Changing a nanobody against penicillinase repressor, one variant at a time

The target is the penicillinase repressor from the PVC group; the chain shown may be one domain of it. Repressors of this family are DNA-binding proteins that keep resistance genes switched off.

Target sequence: MAKKNIELTEGEWAIIQAVWENEPCAAPTVQEQIENRKNWSYSTVKTMMDRMVTKGLLATERIRNLILYRSAITRRQAQKGEITRAIKRAFDGALTPMMQFLLNNNKLSQKQLTELESLIKSKKKKLNVNR

The binder is a nanobody of 118 residues. Numbering runs sequentially along each chain and follows no antibody scheme.

Starting design: EVQLVESGGGLVQPGGSLRLSCAASDYTFSIYMMGWYRQAPGKGREFVAAIWSDGDTNYADSVKGRFTISRDNSKNTVYLQMNSLRAEDTAVYYCAAIDEDDLGPDYWGQGTQVTVSS

The two are predicted to dock like this:
Amino acid sequence: MAKKNIELTEGEWAIIQAVWENEPCAAPTVQEQIENRKNWSYSTVKTMMDRMVTKGLLATERIRNLILYRSAITRRQAQKGEITRAIKRAFDGALTPMMQFLLNNNKLSQKQLTELESLIKSKKKKLNVNR
Amino acid sequence: EVQLVESGGGLVQPGGSLRLSCAASDYTFSIYMMGWYRQAPGKGREFVAAIWSDGDTNYADSVKGRFTISRDNSKNTVYLQMNSLRAEDTAVYYCAAIDEDDLGPDYWGQGTQVTVSS
Repeated sequence: MAKKNIELTEGEWAIIQAVWENEPCAAPTVQEQIENRKNWSYSTVKTMMDRMVTKGLLATERIRNLILYRSAITRRQAQKGEITRAIKRAFDGALTPMMQFLLNNNKLSQKQLTELESLIKSKKKKLNVNR
Repeated sequence: EVQLVESGGGLVQPGGSLRLSCAASDYTFSIYMMGWYRQAPGKGREFVAAIWSDGDTNYADSVKGRFTISRDNSKNTVYLQMNSLRAEDTAVYYCAAIDEDDLGPDYWGQGTQVTVSS
């Protein structure tokens, strides 16, 4: 994975989520998808998407007169960037304080807790393979 | 809410120059992407140039090397210097402002006419 941290603006998040759901797609499709969240004109959406191409967040292909967009980053890459930014800004880069905050301030179901426990056990098991 | 007022349009001969200005009413001007768009009669609105809050700029291919966008945050104003004007640059030019980090609406001025003709 590239070393560079991917940090998306609110507008870029809205756009790339619409692209993931519809790719490959034209800019009007994205505008329609985000209309309930953003009151942006087509011109604004197109400008934002073209900048995202320049930034390496989207890619295009041309079919005759039509420009189709697709994401140049995965959902996982964007999620990692967003979580890393939140931990750095709100928790001084410390994972354990962030997890403690989530556990203490959110109502996790018993199913969610069991899933988290299983994930932690799986990670510890992998670390112990070479011991 | 942001109010945008364009000025500087007019009639100019091919090869001439014009400088457009767009004044914004909002003291948070520095956080906006500011853009210029144009619309010729019977055509859709097309992108011309943008200047982002970090100072980065983008241009349509048709205007690269001829047009320069700049901003003066102390005057809440964005400029478009248009050189080597051609007949195909004839359009109504609109200023736009977008808060890159907010889900609020984009803002548009009323437009200023640029006519390139002898």

Every structure and outcome below is computed; no laboratory measurement of binding stands behind any of them.

The site on the target combines helix residues, chiefly Glu10 to Glu12, Ser43, Thr44, Thr47, Met48, Asp50 and Arg51, with a loop from Lys38 to Ser41. It offers a greasy patch around Trp40 and Met48, a positive charge at Arg51, and many polar groups. In the starting model, the binder's framework residues Tyr37, Phe47 and Trp108 cover Ser43 and Thr47. In CDR2, Trp52 lies over Thr47, Met48 and Arg51, while Asp54 and Asp56 form salt bridges with Arg51. CDR3 reaches Trp40, Thr44 and the loop.

1. What happens when a CDR3 acid becomes the smallest residue, in the variant Asp99Gly? The incumbent is the starting design, where binder Asp99 makes only slight contact with target Trp40.
Result: The variant ranks worse in the predictions, and the incumbent stays. Its modelled interface is too uncertain to read new contacts. Glycine is more flexible, which may loosen the loop, though so slight a contact explains little by itself.

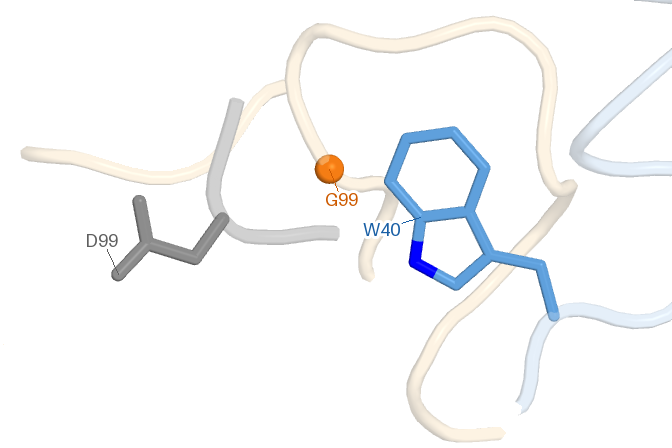
Close-up of Asp99Gly laid onto the earlier design's pose, with the old side chain gray, the new one orange and the target's Trp40 blue. Only one of the repeated predictions is pictured each time, with dashes for its possible hydrogen bonds; the text goes by what most predictions agree on, which may be fewer bonds.

2. Does trimming one carbon matter at the CDR3 position facing the greasy patch? The variant is Ile98Val, and the incumbent's Ile98 sits against target Trp40 and Thr44.
Result: It outperforms the incumbent in silico and replaces it. Val98 keeps both neighbors and adds target Met48. The smaller side chain probably settles more closely into this patch.

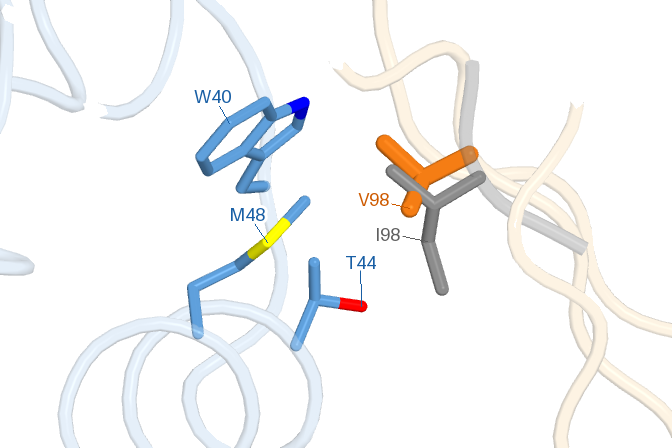
Close-up of Ile98Val with the target's Trp40, Thr44 and Met48.

3. Can the same position take a differently shaped greasy residue? The variant is Val98Leu; Val98 now touches target Trp40, Thr44 and Met48.
Result: Predicted affinity decreases sharply, so Val98 remains. The model gives no reliable placement for Leu98. Valine and isoleucine both branch right beside the backbone and leucine does not, so shape, rather than greasiness, may be the problem.

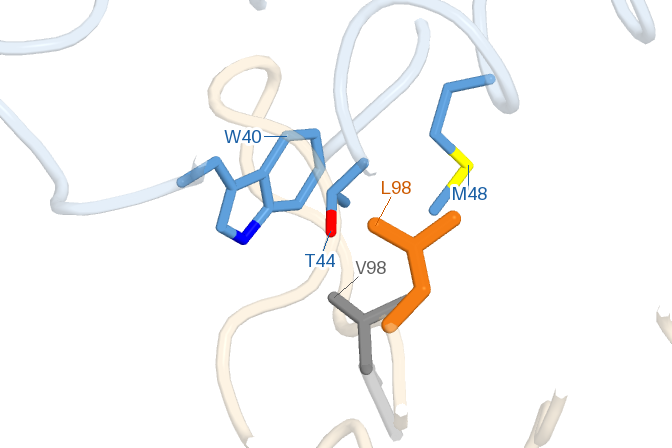
Close-up of Val98Leu laid onto the earlier design's pose, with the target's Trp40, Thr44 and Met48.

4. What if three neighboring CDR3 residues change together, as Asp101Tyr/Asp102Gly/Leu103Phe? In the incumbent, Asp101 rests on target Thr9, Asp102 lightly meets Glu10 and Trp40, and Leu103 covers Glu10 and Lys38.
Result: The predicted effect is strongly negative, and the incumbent is kept. No dependable interface emerges. Two acids are lost and two bulky aromatics arrive, which may crowd the loop, but the trial cannot say which change does the harm.

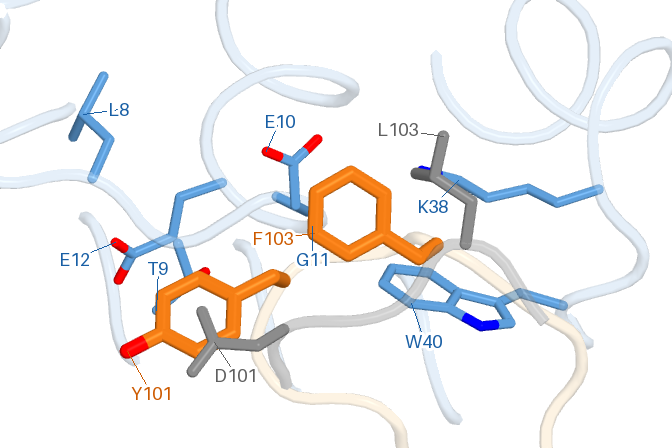
Close-up of Leu103Phe and Asp101Tyr laid onto the earlier design's pose, with target residues including Thr9, Glu10, Lys38 and Trp40.

5. Can a greasy side chain stand in for an acid at the end of CDR3? The variant is Asp106Leu. Asp106 lies against target Trp40 and Thr44, and its side chain hydrogen-bonds to Ser41, including that residue's backbone, and to Thr44.
Result: The variant underperforms in silico and is dropped. The binder takes up a different pose, with Leu106 against target Leu68. Leucine cannot make the aspartate's hydrogen bonds, which probably weakens the hold on the original site.

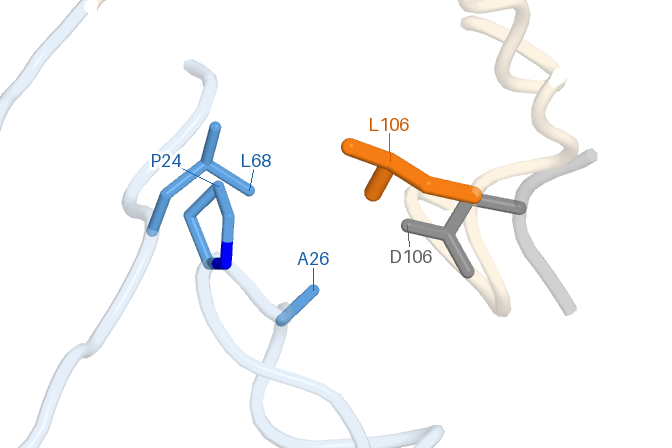
Close-up of Asp106Leu, with the old binder laid onto the new pose and the target's Pro24, Ala26 and Leu68.

6. Is there room for a large aromatic in CDR2, as in the variant Asn58Trp? Asn58 only grazes target Arg51.
Result: The predicted affinity is essentially unchanged, and the incumbent stays. Trp58 does cover target Asp50 and Arg51. Any gain from the broader contact may be offset by the cost of burying polar groups.

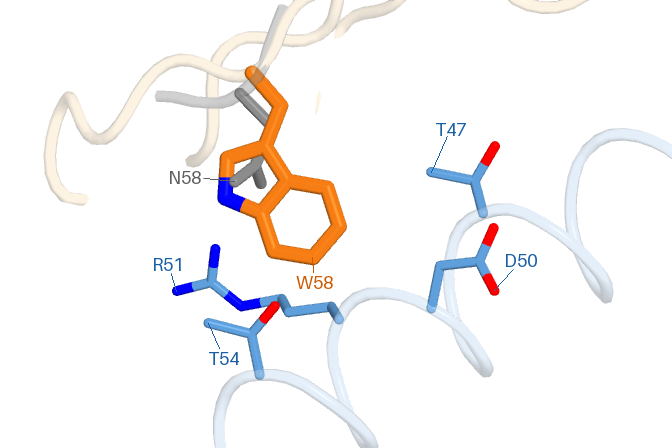
Close-up of Asn58Trp with the target's Thr47, Asp50, Arg51 and Thr54.

7. Might a different polar residue serve at position 106? The variant is Asp106His, and the incumbent's Asp106 still has its contacts with target Trp40, Ser41 and Thr44.
Result: It ranks far worse in the predictions, so Asp106 stays. The modelled pose cannot be trusted for contacts. Histidine is larger and lacks aspartate's negative charge, so it may not replace that compact set of hydrogen bonds.

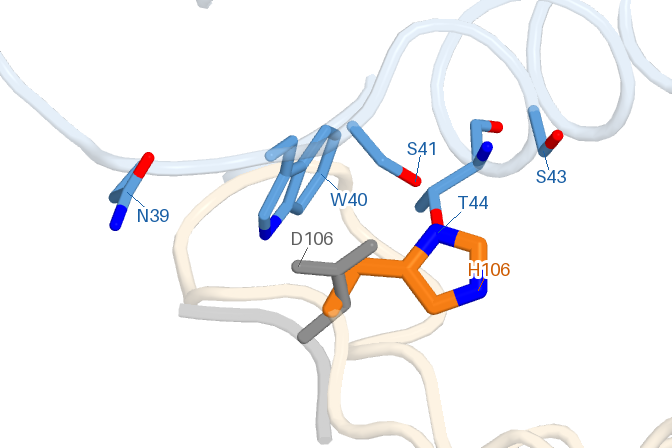
Close-up of Asp106His laid onto the earlier design's pose, with target residues including Trp40, Ser41 and Thr44.

8. How much rests on the acid at position 101? The variant Asp101Ser changes it alone; in the incumbent, Asp101 sits against target Thr9.
Result: Predicted affinity falls heavily, and the change is not kept. No firm contacts can be assigned to Ser101. Serine is smaller and uncharged, which may matter here, but one contact with Thr9 hardly accounts for so large a drop.

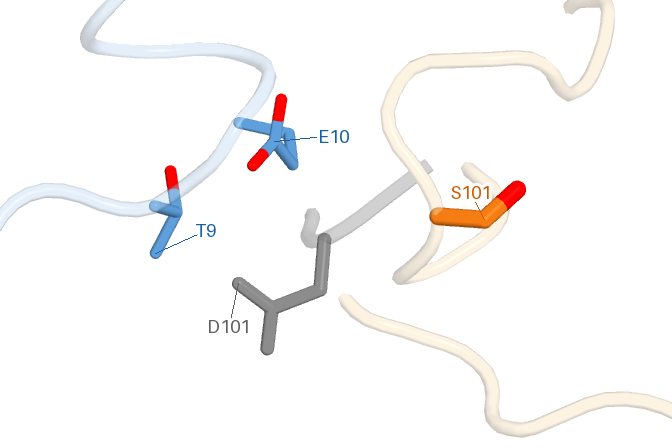
Close-up of Asp101Ser laid onto the earlier design's pose, with the target's Thr9 and Glu10.

9. What does a mid-sized greasy residue do at position 58? The variant is Asn58Leu, replacing the asparagine that only grazes target Arg51.
Result: The variant ranks better in silico and becomes the incumbent. Leu58 covers target Asp50. Elsewhere, binder Met33 meets Met48, Glu100 forms a salt bridge with Arg51, and the Asp101 side chain hydrogen-bonds to the backbone of Glu10. These additions may explain the gain, though not why leucine does better than tryptophan.

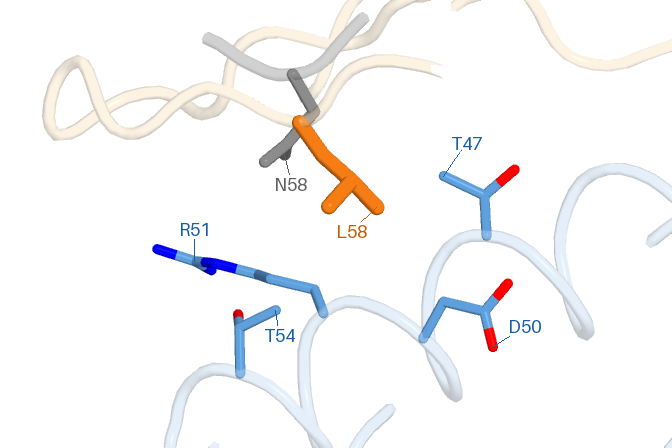
Close-up of Asn58Leu with the target's Thr47, Asp50, Arg51 and Thr54.

10. Are two greasy residues of equal size interchangeable at position 103? The variant is Leu103Ile, and Leu103 now packs against target Lys38.
Result: The predicted effect is strongly negative, and the incumbent holds. Ile103 has no reliable modelled position. Isoleucine's branch beside the backbone may suit the loop poorly, but the contacts do not settle the matter.

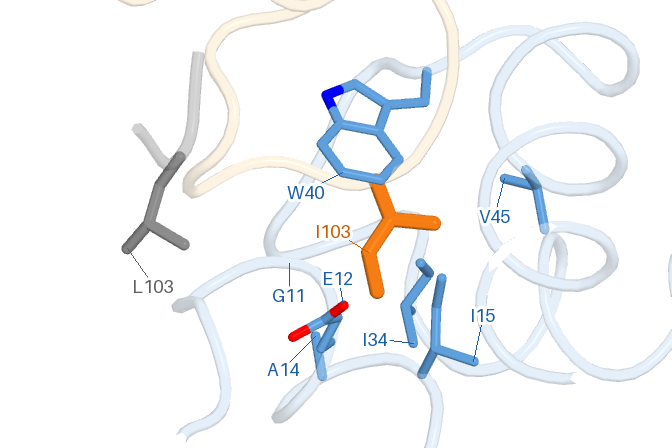
Close-up of Leu103Ile laid onto the earlier design's pose, with target residues including Gly11, Glu12, Ile34 and Trp40.

11. What follows from changing CDR2 and CDR3 together, as Trp52Gln/Val98Glu/Gly104Val? Trp52 covers target Thr47, Met48 and Arg51; Val98 meets Trp40, Thr44 and Met48; the Gly104 backbone hydrogen-bonds to Trp40.
Result: The variant falls far behind the incumbent in silico and is set aside. The model finds no convincing interface. Glutamine gives up an aromatic surface and glutamate brings charge to a greasy patch, either of which could hurt, but the three changes cannot be separated.

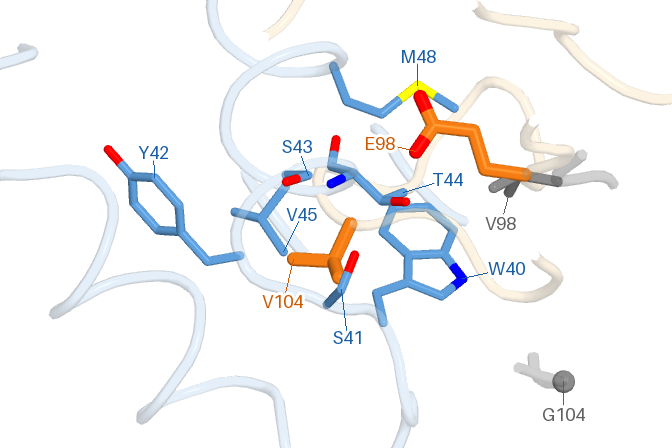
Close-up of Val98Glu and Gly104Val laid onto the earlier design's pose, with target residues including Trp40, Thr44 and Met48.

12. Can the tip of CDR3 be rebuilt, as Leu103Gly/Gly104Arg/Pro105Lys? Leu103 packs against target Lys38, the Gly104 backbone hydrogen-bonds to Trp40, and Pro105 lightly touches Asn39 and Trp40.
Result: Predicted affinity increases, and this variant becomes the incumbent. The backbones of Gly103 and Asp101 now hydrogen-bond to target Lys38, and Arg104 pairs backbone to backbone with Asn39. Lys105 still makes only light contact. Flexible glycine may help the loop reach these bonds, but the credit belongs to the three changes jointly.

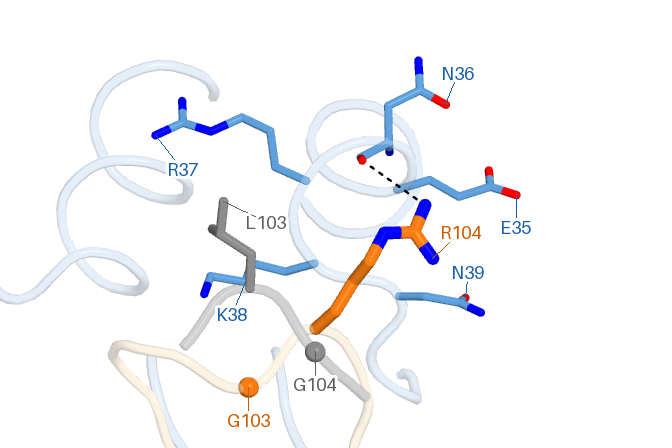
Close-up of Gly104Arg and Leu103Gly with the target's Glu35, Asn36, Arg37, Lys38 and Asn39.

13. How does CDR2 respond to three changes at once, Trp52Phe/Asp54Trp/Leu58Asn? Trp52 covers target Thr47, Met48 and Arg51, Asp54 forms a salt bridge with Arg51, and Leu58 packs against Asp50.
Result: It ranks far worse in the predictions, leaving the incumbent in place. No trustworthy contacts remain to describe. Losing the negative charge opposite Arg51 is a plausible cause, but the trial does not isolate it.

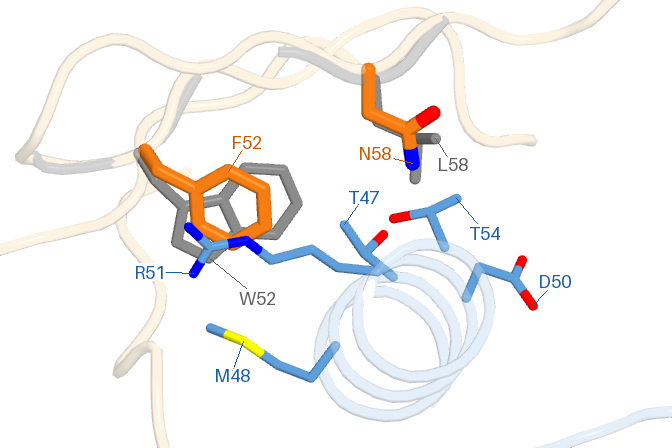
Close-up of Trp52Phe and Leu58Asn laid onto the earlier design's pose, with the target's Thr47, Met48, Asp50, Arg51 and Thr54.

14. What does the combination Tyr32Glu/Asp99Asn/Glu100Gly do? Tyr32 has no steady target contact and Asp99 only grazes Trp40. Glu100 touches Thr9 and Met48, pairs backbone to backbone with Gly11, and forms a salt bridge with Arg51, but lies near the like-charged Glu12.
Result: The variant performs about level with the incumbent in silico and is not carried forward. Glu32 makes slight contact with Thr9 and Arg51, while Asn99 and Gly100 have no steady contact. Val98 trades Thr44 for Met48, and Asp101 loses Thr9 and its bond to Glu10. Losing the attraction to Arg51 may be balanced by relief from Glu12.

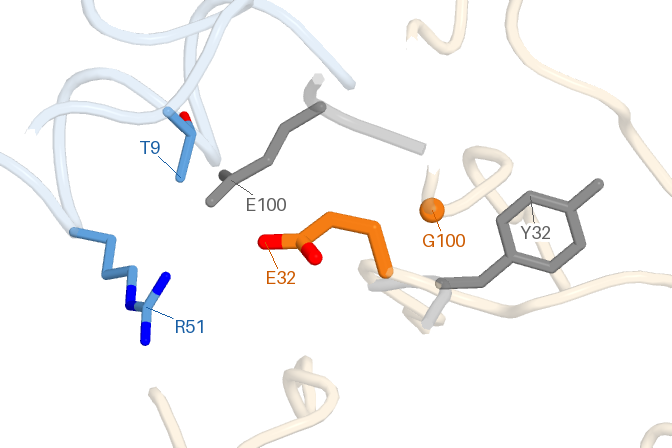
Close-up of Glu100Gly and Tyr32Glu, with the old binder laid onto the new pose and the target's Thr9 and Arg51.

15. And if Glu100Gly is made alone? The incumbent's Glu100 has the contacts just described, both the favorable ones and the closeness to Glu12.
Result: There is no clear predicted change, and the incumbent stays. Gly100 has no steady contact, and Asp101 loses its bonds to Glu10 and Lys38. Tyr32 now meets target Thr9 and Met48, while Val98 trades Thr44 for Met48. The same balance of charges, helped by these new contacts, may explain the level result.

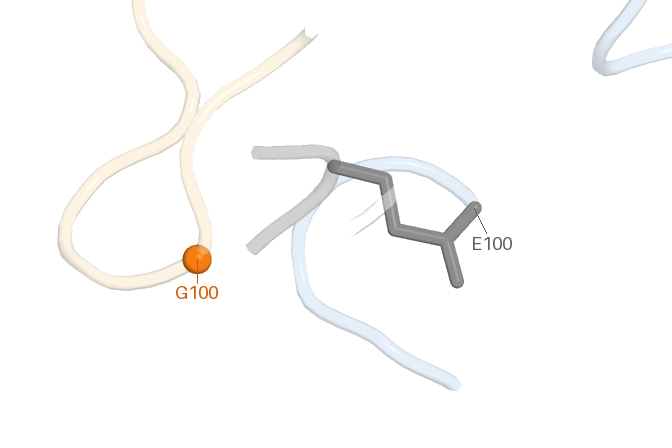
Close-up of Glu100Gly, with the old binder laid onto the new pose and no target residue close enough to be drawn.

16. What of Tyr32Glu alone, in CDR1? Tyr32 has no steady target contact in the incumbent.
Result: Predicted affinity barely moves, and the change is not adopted. Glu32 lightly touches target Thr9 and Met48. Val98 again trades Thr44 for Met48, and Glu100 loses Thr9 and its bond to Gly11. The contacts give no clear reason why these shifts cancel.

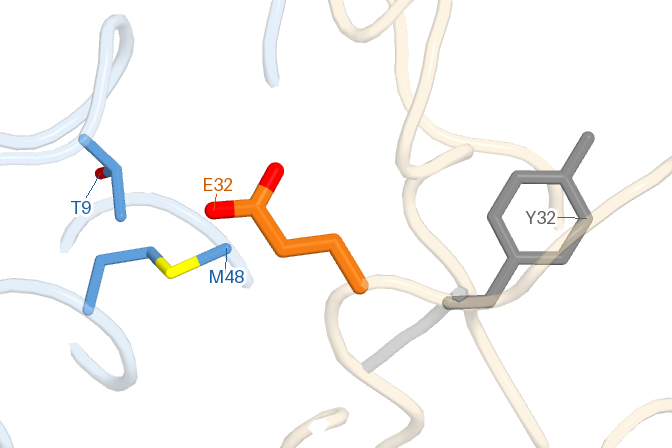
Close-up of Tyr32Glu with the target's Thr9 and Met48.

The overall best design is therefore the incumbent from trial 12. It carries Ile98Val, Asn58Leu and Leu103Gly/Gly104Arg/Pro105Lys, and ranks far better than the starting design in the predictions. Its modelled interface is moderately confident.

Final design: EVQLVESGGGLVQPGGSLRLSCAASDYTFSIYMMGWYRQAPGKGREFVAAIWSDGDTLYADSVKGRFTISRDNSKNTVYLQMNSLRAEDTAVYYCAAVDEDDGRKDYWGQGTQVTVSS

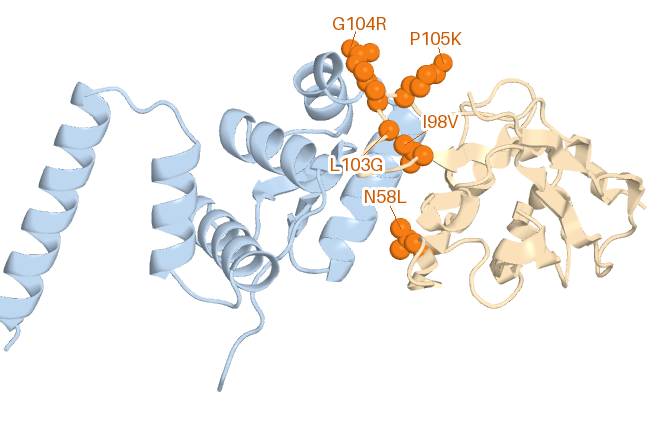
The whole final complex, with the target pale blue, the binder pale orange and the side chains that differ from the start shown as orange spheres.

What this target wants from a binder

The predictions favor a small side chain branched beside the backbone at binder position 98, facing target Trp40, Thr44 and Met48. Valine ranks above isoleucine, leucine does badly, and glutamate appears only in a failed combination. At position 106 they favor aspartate, whose hydrogen bonds to Ser41 and Thr44 neither leucine nor histidine replaces. Aspartate is also favored at 101, where serine alone costs a great deal.

In CDR2, leucine at 58 is preferred, with asparagine and tryptophan about equal behind it. Trp52 over Met48 and Asp54 opposite Arg51 look worth keeping, but they were changed only in combinations, so their separate worth is unproven. Asp56, also paired with Arg51, and the framework contacts of Tyr37, Phe47 and Trp108 were never tested.

At the CDR3 tip, glycine, arginine and lysine at 103 to 105 are favored as a set, with backbone bonds to Lys38 and Asn39; isoleucine at 103 is best avoided. Position 99 prefers aspartate to glycine, while asparagine was tried only in a combination that came out level. Positions 32 and 100 look tolerant: glutamate at 32 and glycine at 100 each leave the prediction about where it was.